# Fitting a nanobody to a PhoP family regulator

The surface this nanobody covers is mostly helical, bordered by loops and rich in acidic side chains. It belongs to a PhoP family transcriptional regulator from Nocardioides, possibly one domain of it. All structures and binding effects described here are computed, with none measured.

Target: MLKVQDVRLDPHERKVWRGDREIRLSRKEFDLLHALMARAGLVVTRAELMEDVWDTTFWTSSKTIDVHLGWLRRKLDDDPRKPRLITTLRGHGLRFETSAETT

Starting nanobody: QVQLVESGGGLVQAGDSLRLSCAASGRTSSIYKMAWFRQAPGKEREFVAAITLAFGNPYYADSVRGRFTISKDNAKNTVNLRMNSLKSEDTAIYYCAARGIGYSGRGSDPSSYQYWGQGTQVTVSS

Here is the predicted structure of the unmutated complex.
């Protein structure tokens, strides 16, 4: 069981919660979230995500990451303009934040 | 302060199968990803397969996809490489590599790995 902020992920049951609410994810949405949460607080590069989630060492575009991130953010209720869970670091990768920013 | 030891290499005929093992010892709780690389005489070290230990997703070089299988042993700090339908071009020294959670970059890039074994020779005769 991984827990970061109020998100919990069970890798054996393939279940995810935000607070008390269970979140239904597709296989790739789950694998993307799992890859980010396993390295919470660290930048995971797009190249790593293509390898680890999509099992490919060659690609012409990583747009599938952005598509799945958009779906994942919506399901997790994470605002892409002011994200509290998943930050995009342009030119580097994605990071699952270990804590929400102080407002 | 992680040691990696490969085993299972040897001489086989084309079409045969072989199983390599890589045992990790030391501060193994820090290991996030393990991989196999190989190096034939006169060639650069090339990626074979990797597995991320946290969630067990393997990935492969195209040259071995469908023939080789990387797996982890949940009870041990061991990663295995099952090699089926071996070909003469699979002849190489096979190296086990590992890296911790703080390392980033492509798992197919040998420069992204922190720990290396000494290698085990695989020779495939015609």
């Amino acid at each position: 069981m991984l827990k970061v902020q109020d998100v919990r992920l069970d890798p054996h049951e393939r279940k995810v919660w935000r607070g008390d609410r269970e979140i239904r994810l597709s296989r790739k949405e789950f694998d993307l979230l799992h890859a980010l949460m396993a390295r919470a607080g660290l930048v995971v590069t797009r190249a790593e995500l293509m390898e680890d989630v999509w099992d490919t060492t060659f690609w012409t575009s990583s747009k599938t990451i952005d598509v799945h991130l958009g779906w994942l953010r919506r399901k997790l209720d994470d605002d892409p303009r002011k994200p509290r869970l998943i930050t995009t670091l342009r030119g580097h990768g994605l990071r699952f934040e270990t804590s929400a920013e102080t407002t | 302060q992680v040691q990696l030891v490969e085993s299972g290499g040897g001489l086989v005929q084309a079409g045969d199968s072989l199983r390599l093992s890589c045992a990790a010892s030391g501060r193994t709780s820090s290991i996030y990803k393990m991989a196999w690389f190989r190096q034939a005489p006169g060639k650069e070290r090339e990626f074979v397969a990797a597995i991320t230990l946290a969630f067990g997703n393997p990935y492969y070089a195209d040259s071995v996809r469908g023939r080789f299988t990387i797996s982890k042993d949940n009870a041990k700090n061991t990663v295995n490489l099952r090699m089926n339908s071996l070909k003469s071009e699979d002849t190489a020294i096979y190296y086990c590599a590992a890296r911790g959670i703080g390392y980033s970059g492509r798992g197919s890039d040998p420069s992204s790995y922190q720990y290396w074994g000494q290698g085990t020779q695989v020779t495939v005769s015609s």

Numbering runs sequentially along each chain, without an antibody scheme. Each round modifies the incumbent, the best design so far, and is judged against it. Replacements are always in the binder, and the residues they contact belong to the target.

## Round 1

Leu53 in CDR2 has no steady target contact. What does the larger ring of L53W do?

Result: Predicted affinity falls. Trp53 finds no steady partner either, and the pose shifts, costing binder Arg99 its salt bridge to Glu48. The bulk seems to disturb the fit.

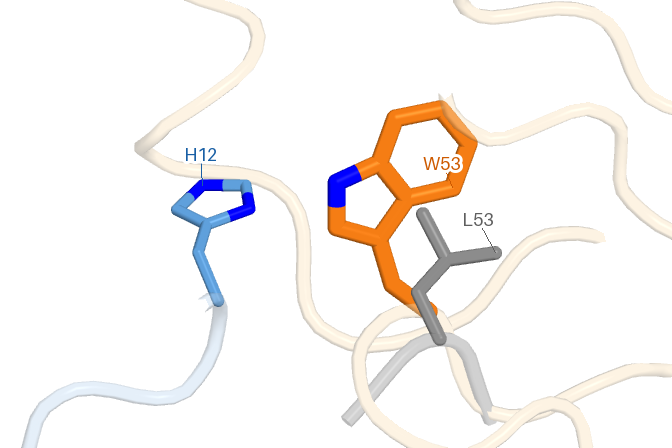
L53W near target His12, with the old binder laid onto the new pose; close-ups show old side chains gray, new ones orange and target residues blue. These views use one predicted model apiece and draw its polar contacts as dashes; the text follows the consensus of the predictions, so the two can differ.

## Round 2

In CDR3, Arg99 pairs with Glu48 but lies near the like-charged Arg39, while Ser104 grazes Arg39, Val43, Thr45 and Glu48. How do R99I and S104T fare together?

Result: The pair is predicted to be helpful and becomes the incumbent. Ile99 makes no steady contact, Thr104 rests against Arg39 and Leu42, and binder Tyr32 gains a hydrogen bond to Asp52. Relieved repulsion, threonine's extra methyl or both may be responsible.

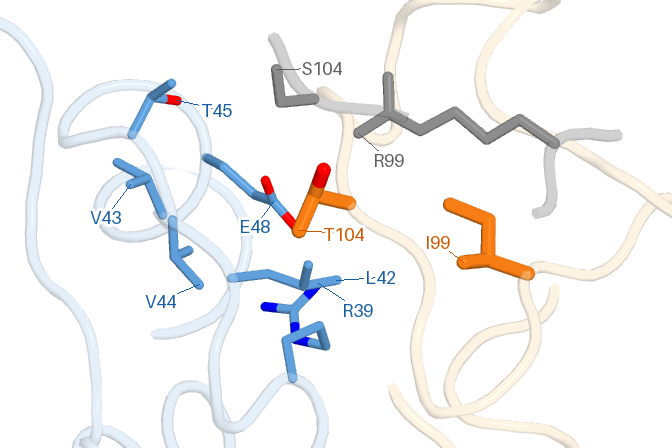
R99I and S104T with target Arg39, Leu42 and Glu48.

## Round 3

Tyr32 in CDR1 lies against Ala35, Ala38 and Arg39 and hydrogen-bonds to Asp52. Tyr59 in CDR2 covers Glu51, Asp55 and Thr57. What follows from Y32H with Y59S?

Result: Predicted affinity falls sharply. His32 holds only Arg39, and Ser59 only Asp55. Both smaller side chains cover less target, which probably explains the drop.

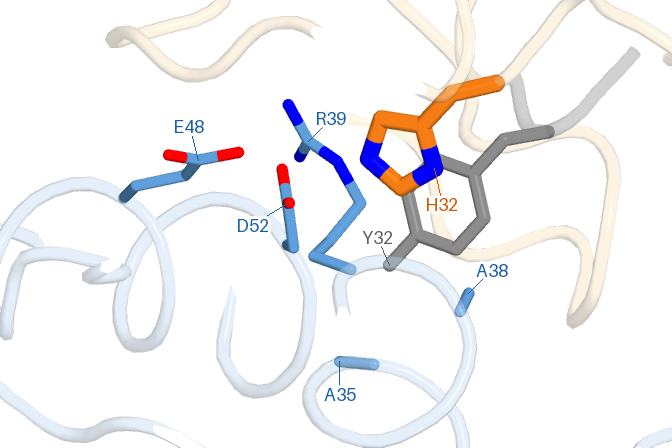
Y32H with target Ala35, Ala38, Arg39 and Asp52.

## Round 4

Y32K puts a positive charge where the ring spans Ala35, Ala38, Arg39 and Asp52. How does lysine compare?

Result: This design is far less likely to bind, by the model, and has no reliable placement. Lysine could pair with Asp52, but it lacks a flat face and may repel Arg39.

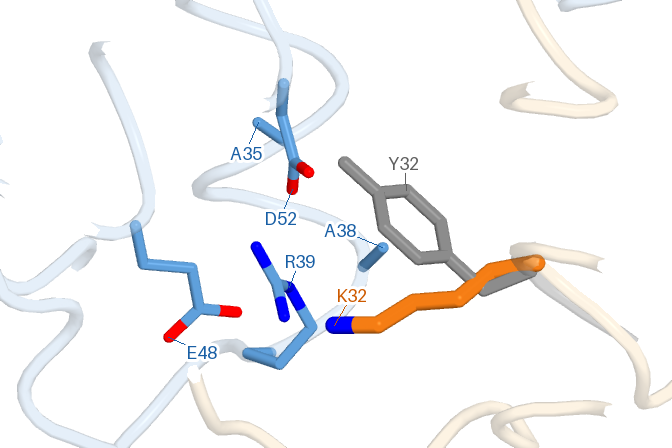
Y32K laid onto the earlier pose, with target Ala38, Arg39 and Asp52.

## Round 5

Tyr59 covers Glu51, Asp55 and Thr57, and Thr104 meets Arg39 and Leu42. What happens with Y59H and T104Y?

Result: A much weaker binder is expected. His59 hydrogen-bonds to Asp55 but leaves Thr57, Tyr104 meets Glu48 instead, and binder Tyr103 loses its backbone bond to Arg39. The ring at 104 may displace CDR3, though either replacement could contribute.

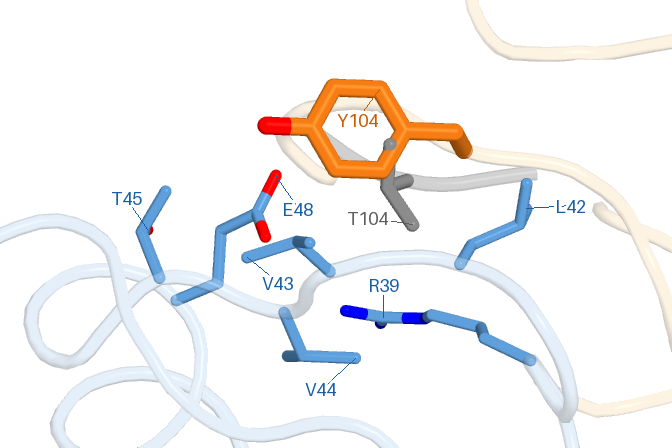
T104Y with target Arg39, Leu42 and Glu48.

## Round 6

Y59E and T104D make the same positions acidic, one facing Glu51, Asp55 and Thr57, the other Arg39 and Leu42. How does the target respond?

Result: The pair is predicted to be very harmful, and no dependable complex emerges. Repulsion is plausible, since position 59 sits beside two target acids and position 104 near Glu48.

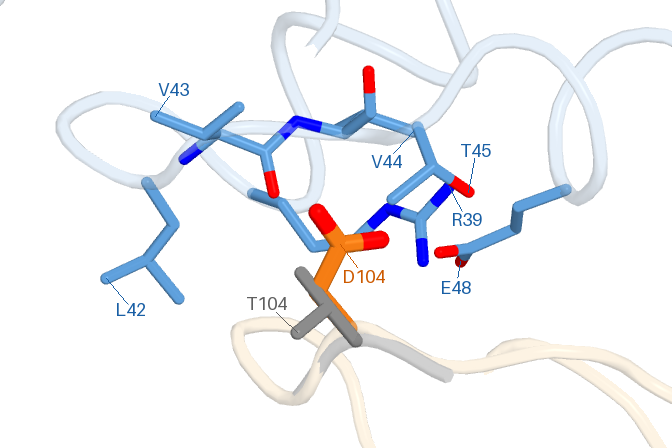
T104D laid onto the earlier pose, with target Arg39, Leu42 and Glu48.

## Round 7

Gly105 in CDR3 hydrogen-bonds to Glu48 through its backbone. What is the effect of G105V?

Result: Predicted affinity falls steeply, and the pose becomes uncertain. Valine branches right beside the backbone, so it may obstruct this close approach.

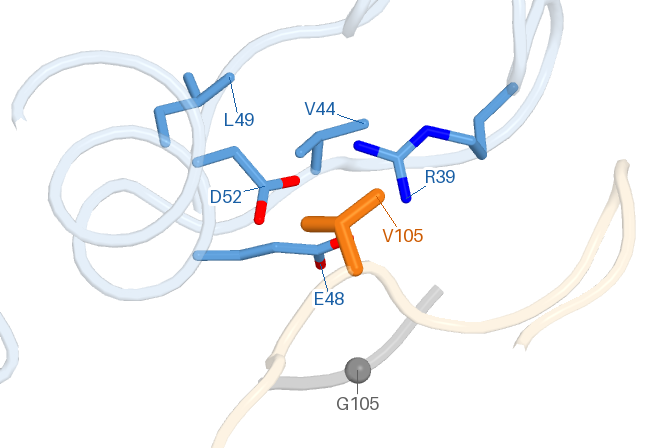
G105V laid onto the earlier pose, with target Arg39, Glu48 and Asp52.

## Round 8

Thr52 in CDR2 touches Asp52, while Gly105 bonds to Glu48. Where do T52S and G105K lead?

Result: The design is less likely to bind, by the model. Ser52 has no steady contact, Lys105 only brushes Glu48, and binder Tyr32 loses its bond to Asp52. Flexible lysine may be easier to accommodate than valine, yet the backbone bond still disappears.

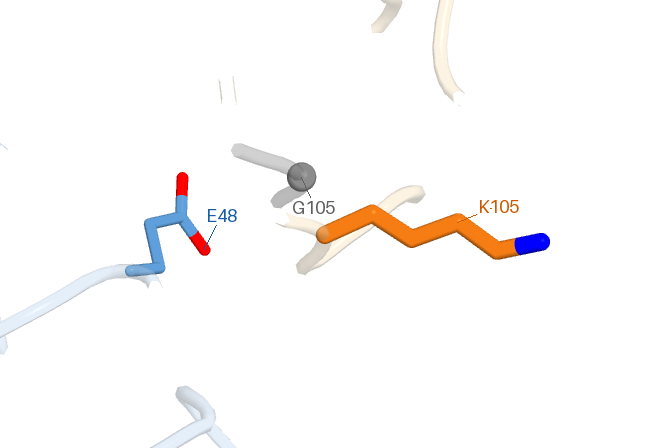
G105K with target Glu48.

## Round 9

Two other CDR3 glycines make backbone hydrogen bonds, Gly102 to Ala38 and Gly107 to Glu51. What comes of G102A with G107E?

Result: A far weaker binder is expected, with no trustworthy pose. Alanine may crowd the loop, or the new glutamate may repel Glu51; this round cannot separate the two.

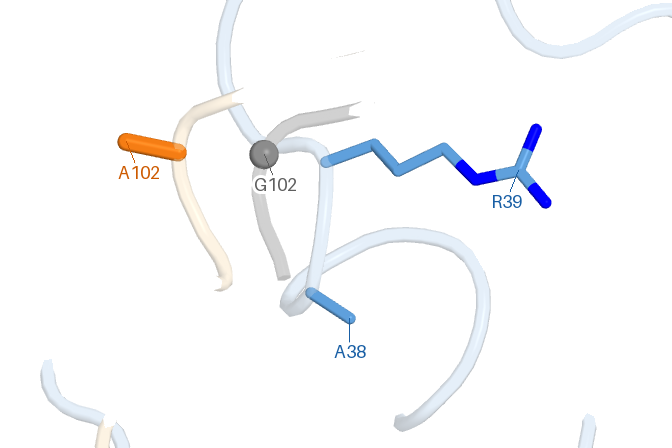
G102A with target Ala38 and Arg39.

## Round 10

Asn57 in CDR2 hydrogen-bonds to Arg27, Asp31 and the Asp52 backbone, and Thr104 meets Arg39 and Leu42. How do N57R and T104S perform?

Result: Predicted affinity falls a long way. Arg57 forms salt bridges with Asp31 and Asp55 but approaches the positive Arg27 and Lys28, while Ser104 keeps only glancing contacts. Repulsion and lost packing may outweigh the new bridges.

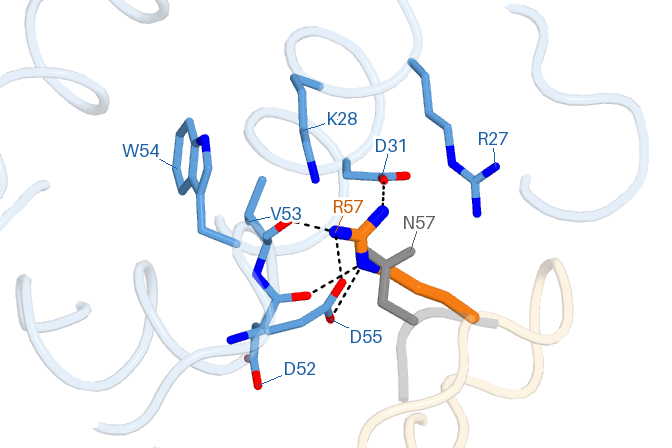
N57R with target Arg27, Lys28, Asp31 and Asp55.

## Round 11

Lys33 in CDR1 forms a salt bridge with Asp52, whose backbone also bonds to Asn57. What do K33N and N57Y bring?

Result: Together they are predicted to be very harmful, leaving the binder's position unresolved. Removing the charge and enlarging position 57 could each undermine the hold on Asp52.

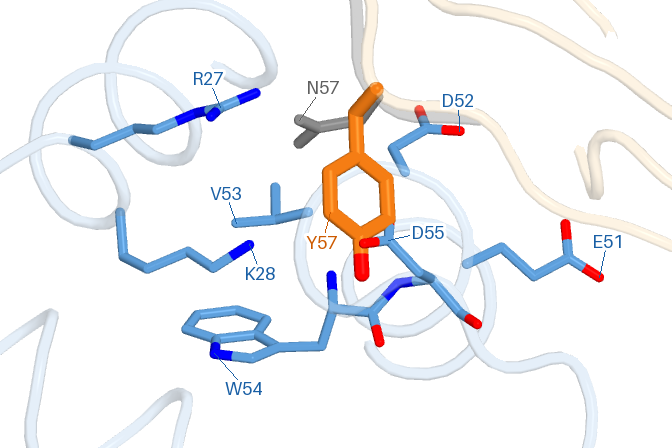
N57Y laid onto the earlier pose, with target Arg27, Asp52 and Asp55.

## Round 12

The Gly107 backbone bonds to Glu51. What does G107R do beside this acid?

Result: Predicted affinity falls. Arg107 keeps that bond and adds contacts with Glu51, though no salt bridge. Binder Asn57 loses its bonds to Arg27 and Asp31, and Tyr59 leaves Glu51, suggesting that a local gain unsettles CDR2.

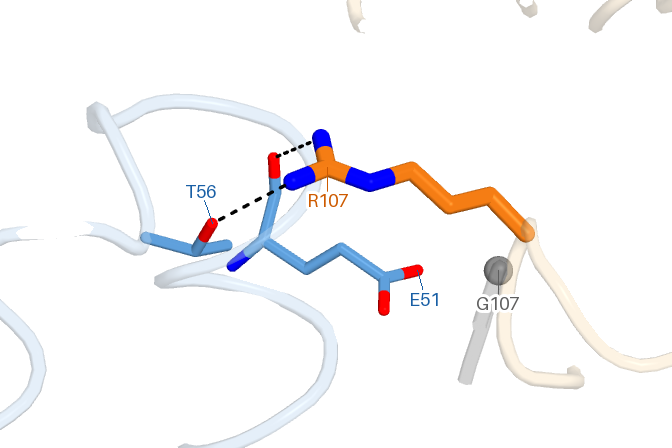
G107R with target Glu51 and Thr56.

## Round 13

Phe55 in CDR2 lies against Asp31 and His34, with a backbone bond to Arg27, and Gly102 bonds to the Ala38 backbone. How do F55Y and G102D compare?

Result: This design is much less likely to bind, by the model. Tyr55 retains only His34, and Asp102 merely skims Leu42. The lost bond to Ala38 may reflect a need for glycine, although the added hydroxyl could also matter.

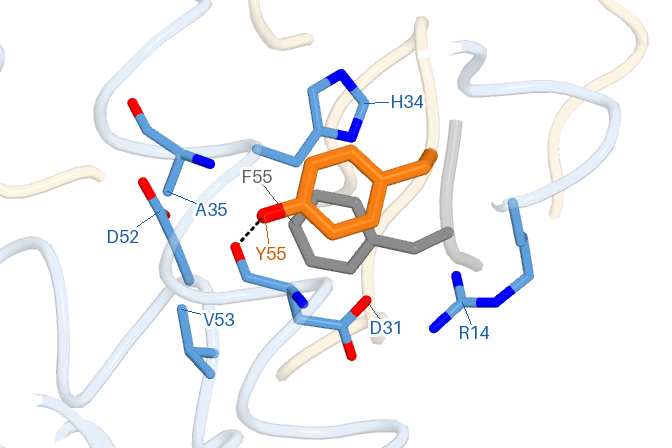
F55Y with target Asp31, His34 and Ala35.

## Round 14

Tyr32 spans Ala35, Ala38 and Arg39 and bonds to Asp52. What happens when Y32L makes it aliphatic?

Result: Predicted affinity falls heavily, and the model cannot settle on a pose. Considering histidine and lysine too, this site seems to need tyrosine's combination of ring and far-reaching hydroxyl.

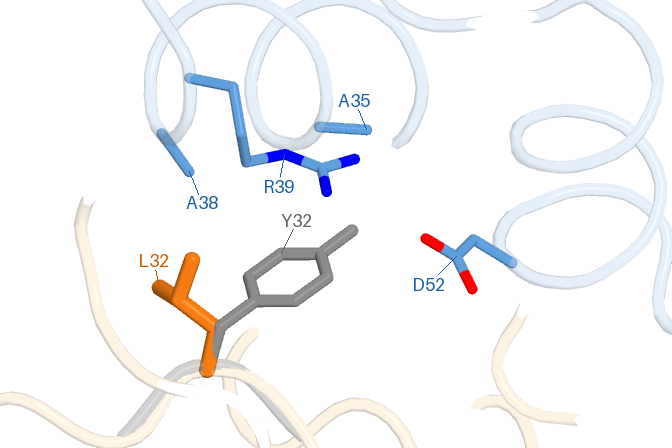
Y32L laid onto the earlier pose, with target Ala35, Arg39 and Asp52.

## Round 15

Phe55 contacts Arg27, Asp31 and His34. What does F55I change?

Result: A stronger binder is expected, and it becomes the incumbent. Ile55 nestles against Phe30 and His34, while binder Lys33 and Arg65 gain salt bridges to Glu48 and Asp55. A compact hydrophobic group may seat the loop better than a ring.

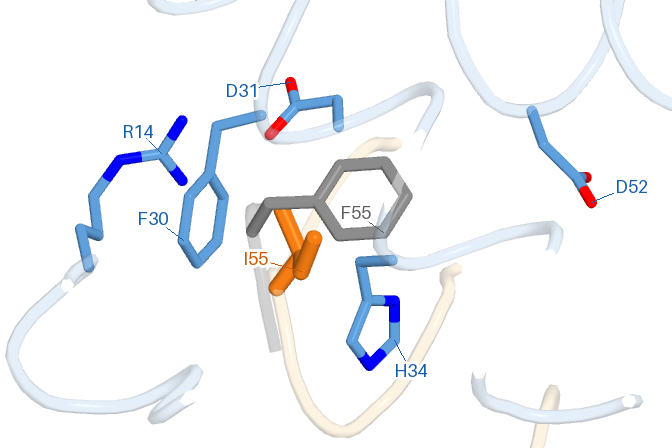
F55I with target Phe30, Asp31 and His34.

## Round 16

Tyr103 in CDR3 bonds to Arg39 through its backbone. What difference does Y103D make?

Result: The replacement is predicted to be harmless but no real gain, so the incumbent stays. Asp103 keeps the same bond, suggesting that the side chain matters little.

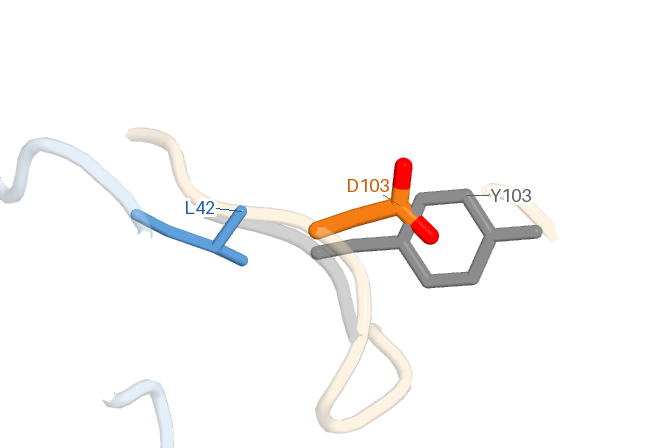
Y103D with target Leu42.

## Round 17

Thr52 touches Asp52, and Tyr59 now covers Glu51, Asp55 and Thr56. How do T52I and Y59L fare?

Result: Predicted affinity rises, making this the incumbent. Ile52 still meets Asp52, Leu59 adds Thr57 to the old contacts, and binder Arg106 bonds to the Thr57 backbone. Nonpolar side chains may fit closely against the carbon portions of these polar residues, though neither replacement is tested alone.

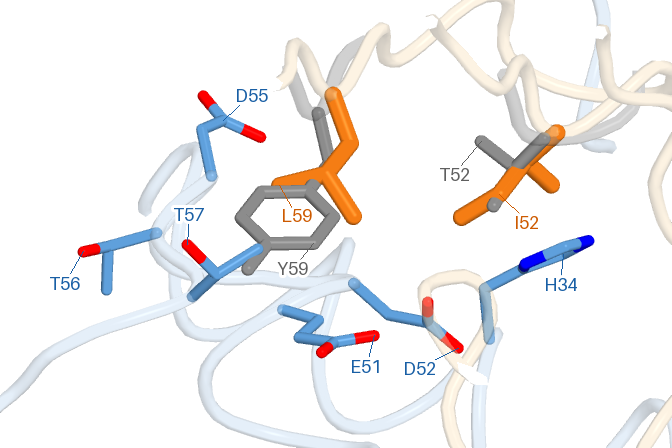
T52I and Y59L with target Glu51, Asp52, Asp55 and Thr57.

## Round 18

Pro58 in CDR2 scarcely reaches Asp55, and Tyr103 makes its backbone bond to Arg39. What follows from P58Y with Y103S?

Result: Predicted affinity is essentially unchanged, and the incumbent stays. Tyr58 remains marginal and Ser103 preserves the bond, so neither side chain appears important.

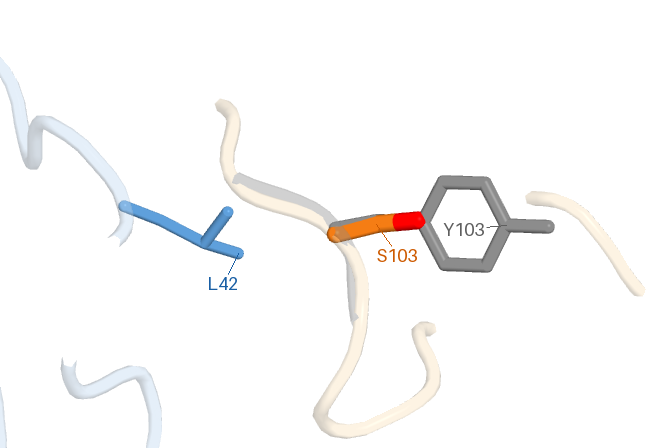
Y103S with target Leu42.

## What this target wants

The best design comes from round 17 and carries T52I, F55I, Y59L, R99I and S104T. It is expected to be a far stronger binder than the start, and its modelled interface is confident.

Final nanobody: QVQLVESGGGLVQAGDSLRLSCAASGRTSSIYKMAWFRQAPGKEREFVAAIILAIGNPLYADSVRGRFTISKDNAKNTVNLRMNSLKSEDTAIYYCAAIGIGYTGRGSDPSSYQYWGQGTQVTVSS

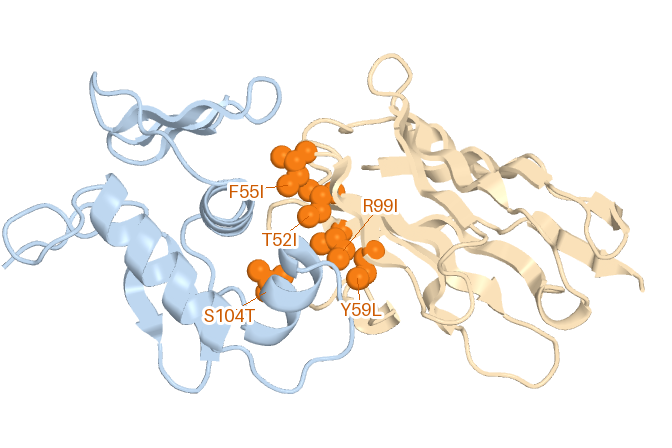
The final complex, with the target pale blue, the binder pale orange and side chains changed from the start as orange spheres.

The predictions favor a polar core in which binder Tyr32, Lys33 and Asn57 converge on target Asp52, with Tyr32 also covering Ala38 and Arg39. Around it they favor medium-sized aliphatic residues: Ile52 against Asp52, Ile55 against Pro11 and His34, and Leu59 across Glu51 and Asp55 to Thr57.

In CDR3, they favor uncharged Ile99, compact Thr104 against Arg39 and Leu42, and glycines at 102, 105 and 107, which let the backbone approach the target. Binder Arg106 and Ser108, never varied, also hold Glu51. Position 103, and probably 58, tolerates change.

The predictions argue against replacing Tyr32, enlarging those glycines or putting tryptophan at 53. On evidence from paired replacements, they also disfavor polar substitutes at 59, bulk at 57 and 104, and acids facing target acids. Adding positive charge is no shortcut on this acidic surface, where Arg27, Lys28 and Arg39 lie close by.